Target, bacterial cysteine dioxygenase (possibly one domain of it): METNKTLAEDFGGERVVSNGYGGFMEGLLQLVNGKEIGALLGEQIKTYALGFVEEHDLGGFNRFSDETYVRDYIGRDAGTGWEAIVMCWKKGNRTAIHSHPQFAGYTFADGEFLVEIFEPRGTGAHPVQQLHITGQSGLYAIGEAGKFTNHIHRITCLSETAHSLHIYSDDALKGLKYEEV
Starting binder, a 92-residue minibinder: RRRRELSASFFLFQFLFSSTSEGRRLVAIVKKAMETGEPADHEEALKSLSAMEMKLYQAGQKEEYKQVTEVFKEIAKDAEEQGYKFYHIFFF

Predicted complex (target, then binder):
């Protein structure tokens, strides 16, 4: 395989957007404005997202699919590329092995997850770590500007339902897909 | 030549992690990064601390987890103040 396909291959059609979250997105954009993407900013974004899910039950996001997790956008800023997405999971929903934009933040709001972490190996990806997420928690990864090769993972929902809030510095659907090797 | 001082957070971290060979190795890596200030040493420390954070999270070891996180943030802050750029580091 000479060229990896993108995550967009698995998600055709229009992005589903939930209105009413302009305040969250406005706060995110204010937080990131004029700052370099690094650990200092990453900690601020993590704290911001954790505070949000602690105060706001995501149970109102109730679009679920037996086939895969469901993405529900609560904000996208065309000028900067920053986006925020609530994901709804049913037991056994599982992502592709895929990479991410320069900033990728994951706030696990409820339910249980298995997160498998990979490193690139040729055109594929080799598993190097896994995490069992059983409580509300946040994490992030930082990669190179202008690339979509940051942090290769696969996430599986272990609970009957779950929700996560994802924050990306650019279009996460441009992330690359990998075969396990 | 820059002066490197070890913080109160480092000494508590050192205290909590000195009883095992794995812990002592982690302490040495972190201490080297704090003392040298070199980008390769910071990168090694951040990766090693991230791995320990994941392990402590899975084990439910809250006090040790908190101290690893505090030292991680200290090294990450210093690296950014020095203008160092590290990629593909997972932050917990």
């Amino acid at each position: 395989m000479e060229t990896n396909k993108t995550l967009a291959e698995d998600f055709g059609g229009e992005r589903v957007v939930s209105n009413g979250y302009g305040g969250f997105m406005e706060g995110l954009l204010q937080l990131v404005n004029g700052k370099e993407i690094g650990a200092l900013l990453g900690e601020q974004i993590k704290t911001y997202a954790l505070g949000f899910v602690e105060e706001h039950d995501l149970g109102g996001f109730n679009r679920f699919s037996d086939e895969t997790y469901v993405r529900d956008y609560i904000g996208r800023d065309a000028g900067t590329g920053w986006e925020a997405i609530v994901m709804c999971w049913k037991k056994g929903n599982r992502t592709a092995i895929h990479s991410h934009p320069q900033f990728a933040g994951y706030t696990f709001a409820d339910g249980e997850f298995l997160v498998e972490i990979f490193e690139p190996r040729g055109t594929g990806a080799h598993p190097v770590q896994q995490l069992h997420i059983t409580g509300q928690s946040g994490l992030y990864a930082i990669g190179e500007a202008g690339k979509f090769t940051n942090h290769i993972h696969r996430i599986t929902c272990l609970s009957e339902t779950a929700h996560s809030l994802h924050i990306y510095s650019d279009d996460a659907l441009k992330g690359l897909k990998y075969e396990e090797v | 030549r820059r002066r490197r001082e070890l913080s109160a957070s480092f000494f508590l971290f050192q205290f909590l992690f000195s009883s095992t060979s794995e812990g002592r190795r982690l302490v040495a890596i972190v201490k080297k990064a704090m003392e040298t200030g070199e980008p390769a040493d910071h990168e090694e420390a951040l990766k090693s601390l991230s791995a320990m954070e994941m392990k402590l999270y899975q084990a439910g070891q809250k006090e040790e987890y908190k101290q690893v996180t505090e030292v991680f943030k200290e090294i990450a802050k210093d690296a950014e103040e020095q203008g160092y750029k590290f990629y593909h580091i997972f932050f917990f």

The binding site combines a target helix, running through A39, L40 and E43, with target strands that include L131, I133 and L139. At the start, three binder helix residues, M54, Y57 and Q58, lie over the strand residues L131, H132 and I133. Binder K73, K77 and E80 line the target helix, and K73 forms a salt bridge with target E43. Binder K85 pairs with target E36, Y87 sits by target G143 and E144, and F92, at the binder's C-terminal end, covers target L131 and L139.

Structures and outcomes here are all computed, not measured: each effect is read from how a structure prediction model scores the interface.

### Mutant 1: K73F

The edit is on binder helix 4. In the parent, K73 lies against target E43 and forms a salt bridge with it.

The mutant scores far above the parent, and the edit is carried forward. F73 gives up the salt bridge but now covers target L40, E43 and Q44. Nearby, binder Y57 moves off target I133 to reach L50 and hydrogen-bond with E54. The likely reason is that an aromatic ring suits the nonpolar surface of L40 better than a lysine does.

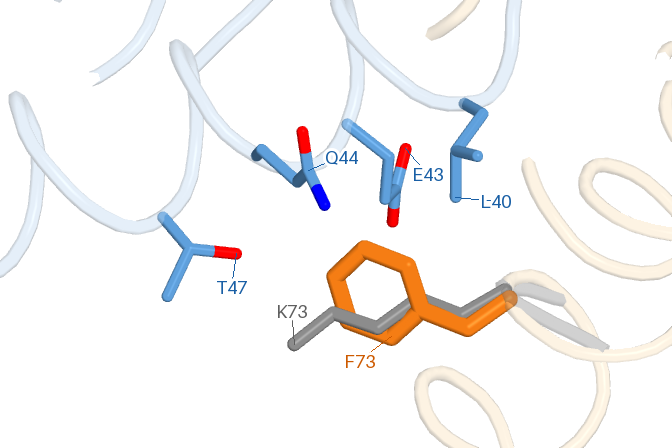
K73F, with the old side chain in gray, the new one in orange and target residues L40, E43, Q44 and T47 in blue. Dashes in these pictures mark polar contacts in a single prediction; the text follows the consensus of the predictions, so the two can differ.

### Mutant 2: M54H + F72H + H88G

Three edits come together. M54, on helix 3, only grazes target I133 and S137. F72, on helix 4, rests on target A39 and E43. H88, in the loop before the C-terminal strand, pairs backbone to backbone with target I142.

Predicted binding is far weaker than the parent's, which stays in place. H54 keeps the same light contacts, and G88 keeps the backbone pairing. H72 gains a hydrogen bond to target E43 but loses A39, while binder F90 loses target I117 and L139. One possible factor is the loss of nonpolar contact at 72, but the combination cannot assign the blame.

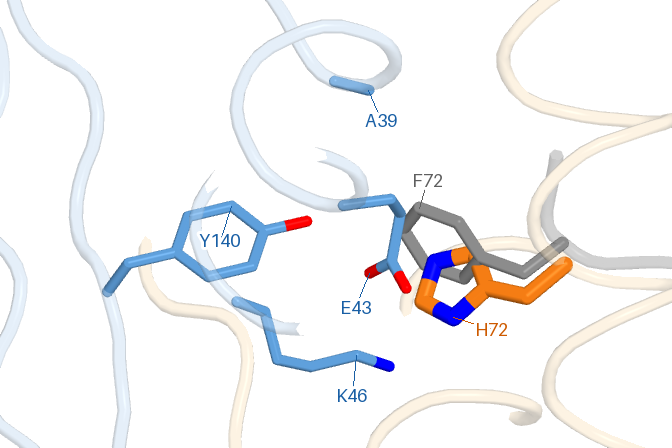
The F72H edit beside target residues A39, E43, K46 and Y140.

### Mutant 3: A76S

A76 sits on helix 4, against target A39 and L40. The edit adds a single hydroxyl group.

The calculation strongly disfavors it, and the parent is kept. S76 touches the same two target residues, so the contacts do not explain so large a drop. A plausible inference is that a polar group is poorly placed between nonpolar neighbors.

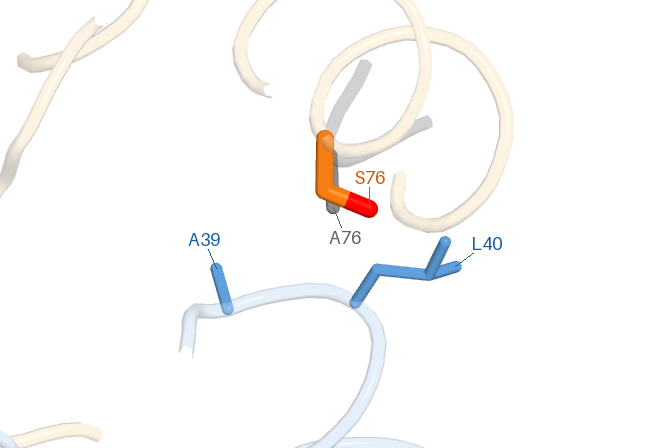
A76S beside target residues A39 and L40.

### Mutant 4: F73M + I89P + F90Y

F73 covers target L40, E43 and Q44. I89, on the C-terminal strand, pairs backbone to backbone with target I142. Its neighbor F90 lies among target I117, L131, L139, A141 and H151.

The mutant scores level with the parent, which is retained. M73 keeps all three of F73's contacts. P89 loses the pairing with I142, though its backbone now hydrogen-bonds to target H151. Y90 leaves L131 but hydrogen-bonds to target Q129. Flexible, nonpolar methionine probably stands in reasonably well for phenylalanine at 73, although the three effects cannot be separated.

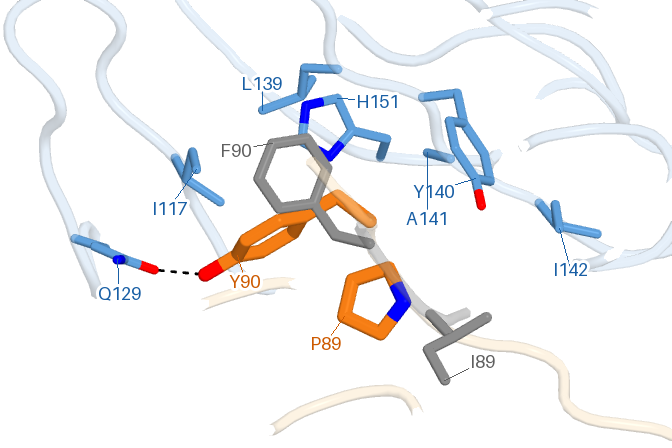
I89P and F90Y beside target residues I117, Q129, L139, Y140, A141, I142 and H151.

### Mutant 5: F72H

This edit changes position 72 alone. In the parent, F72 rests on target A39 and E43.

By the model, the mutant is less likely to bind than the parent, which stays. The predicted pose changes, and H72 has no lasting contact with the target. Histidine is smaller and more polar than phenylalanine, so it probably makes a poorer partner for A39. Tested alone, the edit is unfavorable, so it may well contribute to the larger drop seen when it is joined with M54H and H88G.

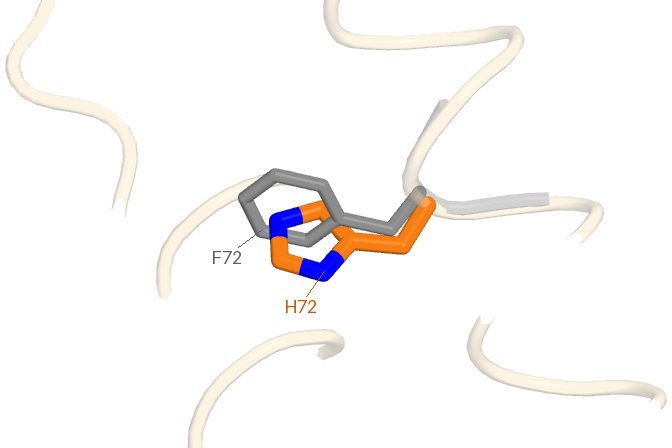
F72H, with the old binder laid onto the new pose and no target residue close enough to be drawn.

### Mutant 6: F90Y

Here the tyrosine at 90 is tried alone. F90 touches target I117, L131, L139, A141 and H151.

There is no real change in score, and the parent remains. Y90 keeps I117, A141 and H151 but not L131 or L139, and the hydrogen bond to Q129 seen in the triple mutant is absent. Tyrosine keeps the aromatic ring, which may be why the swap costs so little.

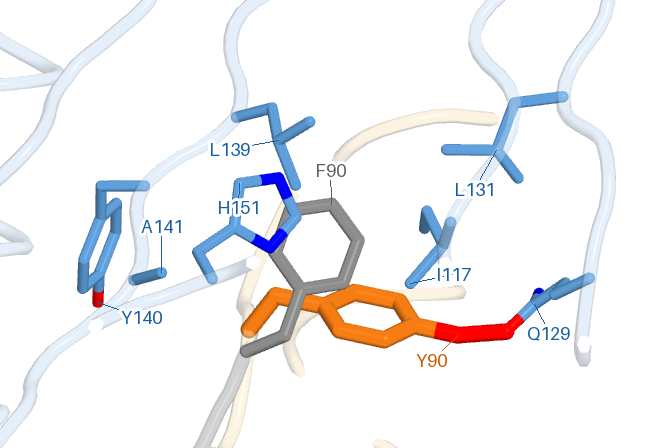
F90Y beside target residues I117, Q129, L131, L139, Y140, A141 and H151.

### Mutant 7: Y57L + K77E + H88G

Y57, on helix 3, lies against target L50, Q136 and S137 and hydrogen-bonds with E54. K77, on helix 4, rests on target L40. H88 holds its backbone pairing with target I142.

Predicted binding is stronger than the parent's, and all three edits are carried forward. L57 touches L50, Q136 and S137 only lightly and has no hydrogen bond to E54. E77 stays on L40, and G88 keeps the backbone pairing. The larger change is along the C-terminal strand: F90 leaves I117 and L139 for target A39, Y140 and I142, while F91 covers I117, L131 and L139. Binder Y65 also reaches target L50. The gain belongs to the set, since nothing here shows which edit matters most.

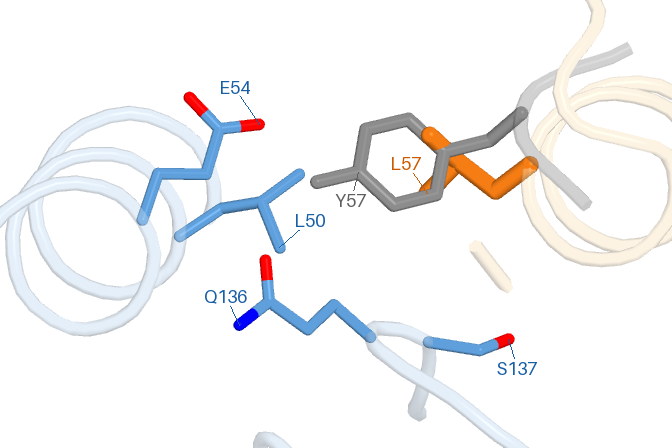
The Y57L edit beside target residues L50, E54, Q136 and S137.

### Mutant 8: F91Q

F91, on the C-terminal strand, now covers target I117, L131 and L139.

The mutant scores about the same as the parent, which is kept. Q91 holds on to L131 only. Elsewhere, binder Q58 gains a hydrogen bond to target T134, while Y65 loses L50. The gain may offset the losses, but the contacts do not settle it.

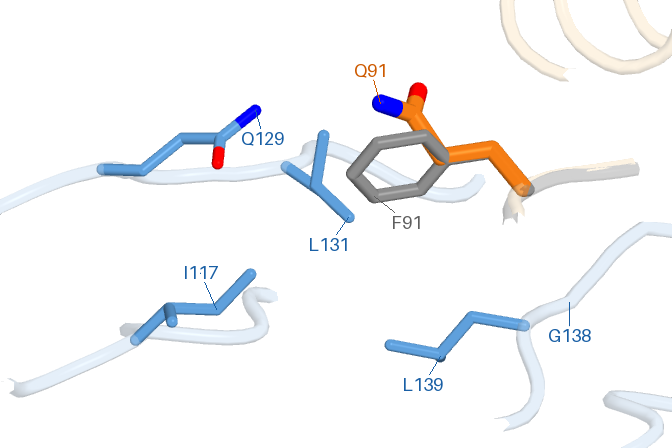
F91Q beside target residues I117, Q129, L131, G138 and L139.

### Mutant 9: L57E

L57 lightly touches target L50, Q136 and S137.

The edit is disfavored by the calculation, and the parent stays. E57 sits against S137 but leaves L50 and Q136. Other contacts fade too: Q58 with S137, Y65 with L50, and F92 with T107. A charged side chain is probably a poor replacement for leucine near nonpolar L50.

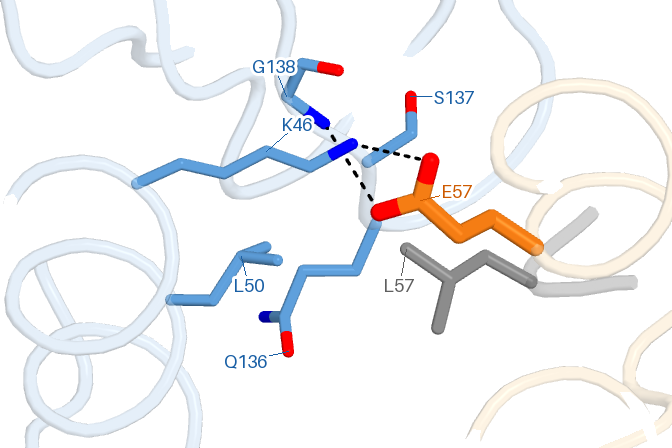
L57E beside target residues K46, L50, Q136, S137 and G138.

### Mutant 10: F90W

In the current parent, F90 lies against target A39, Y140 and I142, and pairs backbone to backbone with Y140.

The mutant scores below the parent, which is retained. W90 abandons all of those contacts and meets target I117, L139, A141 and H151 instead, while F91 takes up A39. Binder Y65 loses both its hydrogen bond to K46 and its contact with L50. Tryptophan's greater bulk may not fit the place F90 occupies.

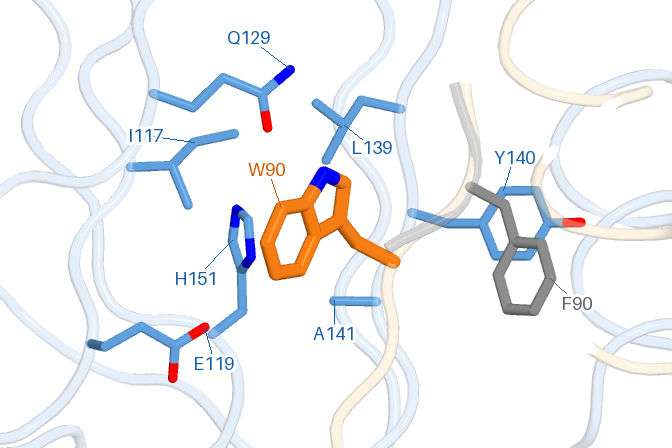
F90W beside target residues I117, E119, Q129, L139, Y140, A141 and H151.

### Mutant 11: F92E

F92 has the widest reach on the strand, touching target K46, L50, T107, S137, G138, L139 and Y140. Its backbone also hydrogen-bonds to S137 and pairs with the backbone of G138.

Predicted binding falls far below the parent's, and the parent stays. E92 keeps only K46 and the pairing with G138. The charge opposite to K46's does not make up for the rest; the likely cost is the lost nonpolar, aromatic surface.

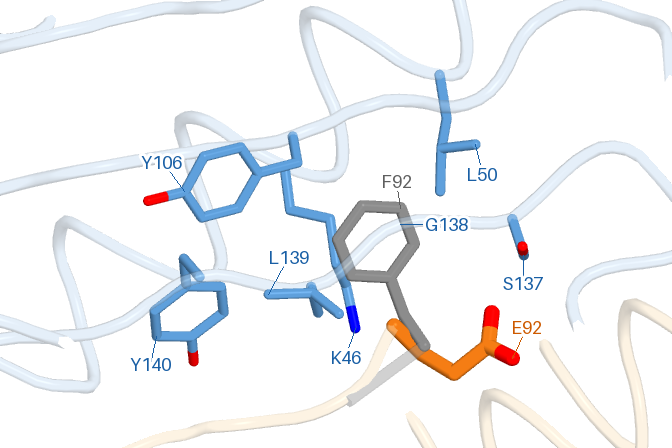
F92E beside target residues K46, L50, Y106, S137, G138, L139 and Y140.

### Mutant 12: F73E + F86W + I89V

F73 covers target L40, E43 and Q44. F86, in the loop, just reaches I142. I89 lies against target I117, L139 and H151.

By the model, this mutant is less likely to bind, and the parent is kept. E73 retains L40 and E43 but loses Q44, W86 still only reaches I142, and the smaller V89 loses I117. Placing a negative charge beside E43 is a plausible problem, yet the three edits are not separated.

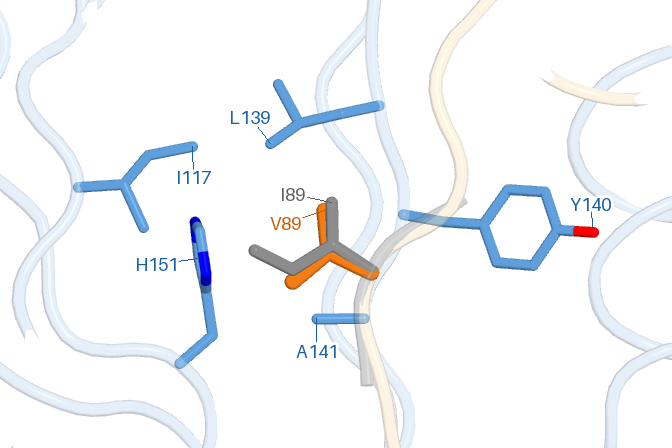
The I89V edit beside target residues I117, L139, Y140, A141 and H151.

### Mutant 13: F91M

The edit returns to F91, which covers target I117, L131 and L139.

Its score matches the parent's, and the parent remains. M91 keeps L131 alone, as glutamine does at this position, while Q58 gains hydrogen bonds to target T134 and to the backbone of H132. Since polar and nonpolar replacements fare alike, the shared contact with L131 may be enough here.

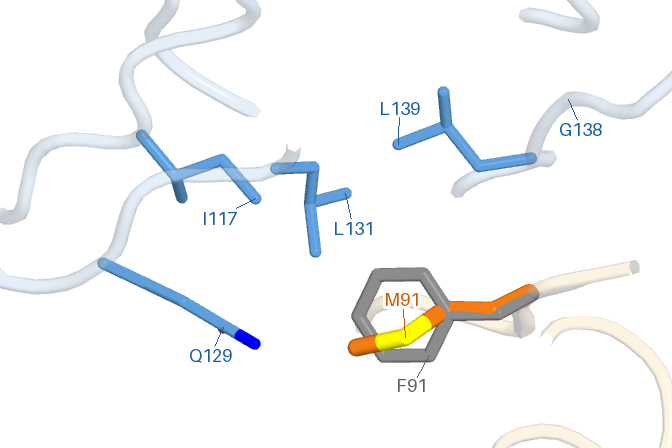
F91M beside target residues I117, Q129, L131, G138 and L139.

### Mutant 14: K85H + F91Y + F92M

K85, in the loop, forms a salt bridge with target E36. F91 covers I117, L131 and L139, and F92 makes its broad set of contacts from K46 to Y140.

The calculation disfavors the combination, so the parent stays. H85 still touches E36 but without the salt bridge. Y91 takes over F90's former partners, A39, Y140 and I142, and M92 is left with L131, L139 and a backbone hydrogen bond to K46. Losing F92's broad aromatic contact is a plausible cost, though no single edit can be blamed.

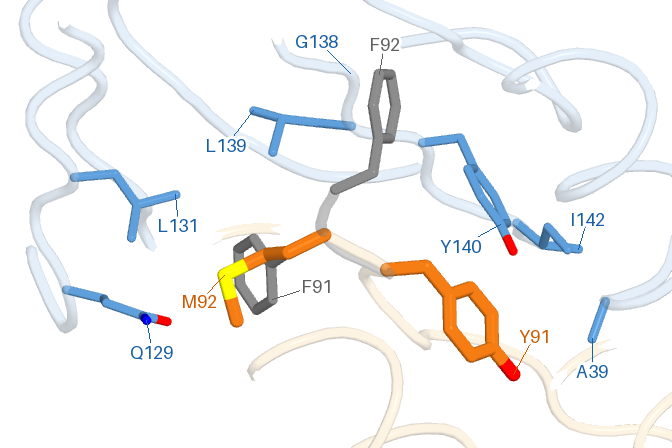
F91Y and F92M beside target residues A39, Q129, L131, G138, L139, Y140 and I142.

### Mutant 15: L57N + F72Y + F86I

L57 lightly touches target L50, Q136 and S137, F72 rests on A39 and E43, and F86 just reaches I142.

The mutant scores far below the parent, which is kept. N57 hydrogen-bonds to the backbone of Q136. Y72 gains a hydrogen bond to Y140 but loses A39, and I86 still only reaches I142. New polar contacts evidently do not rescue the set; lost nonpolar contact is one possible reason, with the share of each edit unknown.

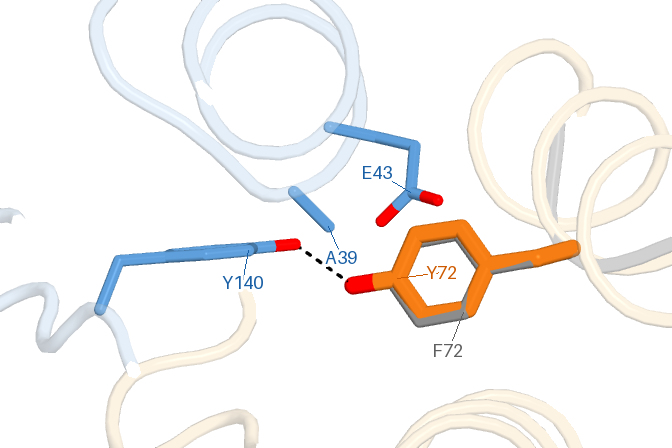
The F72Y edit beside target residues A39, E43 and Y140.

### The final design

The best design is the parent from mutant 7, carrying K73F + Y57L + K77E + H88G. It scores far above the starting binder, with a confidently predicted interface.

Final binder: RRRRELSASFFLFQFLFSSTSEGRRLVAIVKKAMETGEPADHEEALKSLSAMEMKLLQAGQKEEYKQVTEVFFEIAEDAEEQGYKFYGIFFF

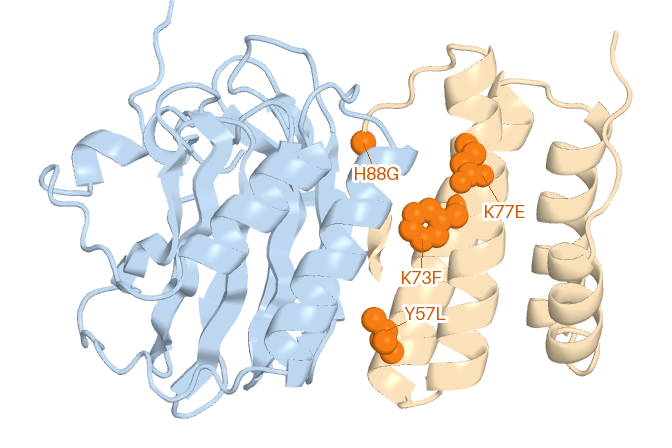
The whole final complex, with the target in pale blue, the binder in pale orange and the side chains that differ from the start as orange spheres.

### What this target wants from a binder

The predictions favor a nonpolar face on helix 4 against target A39, L40 and E43. Position 73 gives the clearest gain, from lysine to phenylalanine; methionine is tolerated there in a combination, while glutamate appears only in a weaker one. Position 72 favors phenylalanine over histidine, and tyrosine there is untested alone. Position 76 favors alanine, with even serine strongly disfavored.

On the C-terminal strand, F92 is the residue to protect: glutamate is strongly disfavored, and methionine appears only in a weaker combination. Position 90 favors phenylalanine over tryptophan; tyrosine is neutral, but was tried only before the strand's contacts shifted. Position 91 is more forgiving, accepting glutamine or methionine.

At position 57, leucine belongs to a favorable set, while glutamate is disfavored. Glycine at 88 and glutamate at 77 belong to that same set, so their own value is unproven, and glycine also appears in a much weaker combination. K85's salt bridge with target E36 seems sensible to keep, but its loss was never tested alone.

In short, the predictions favor nonpolar, mostly aromatic side chains over the target's helix and strands. They advise against adding polarity or charge at 57, 72, 76 and 92, even where a new hydrogen bond seems to offer compensation.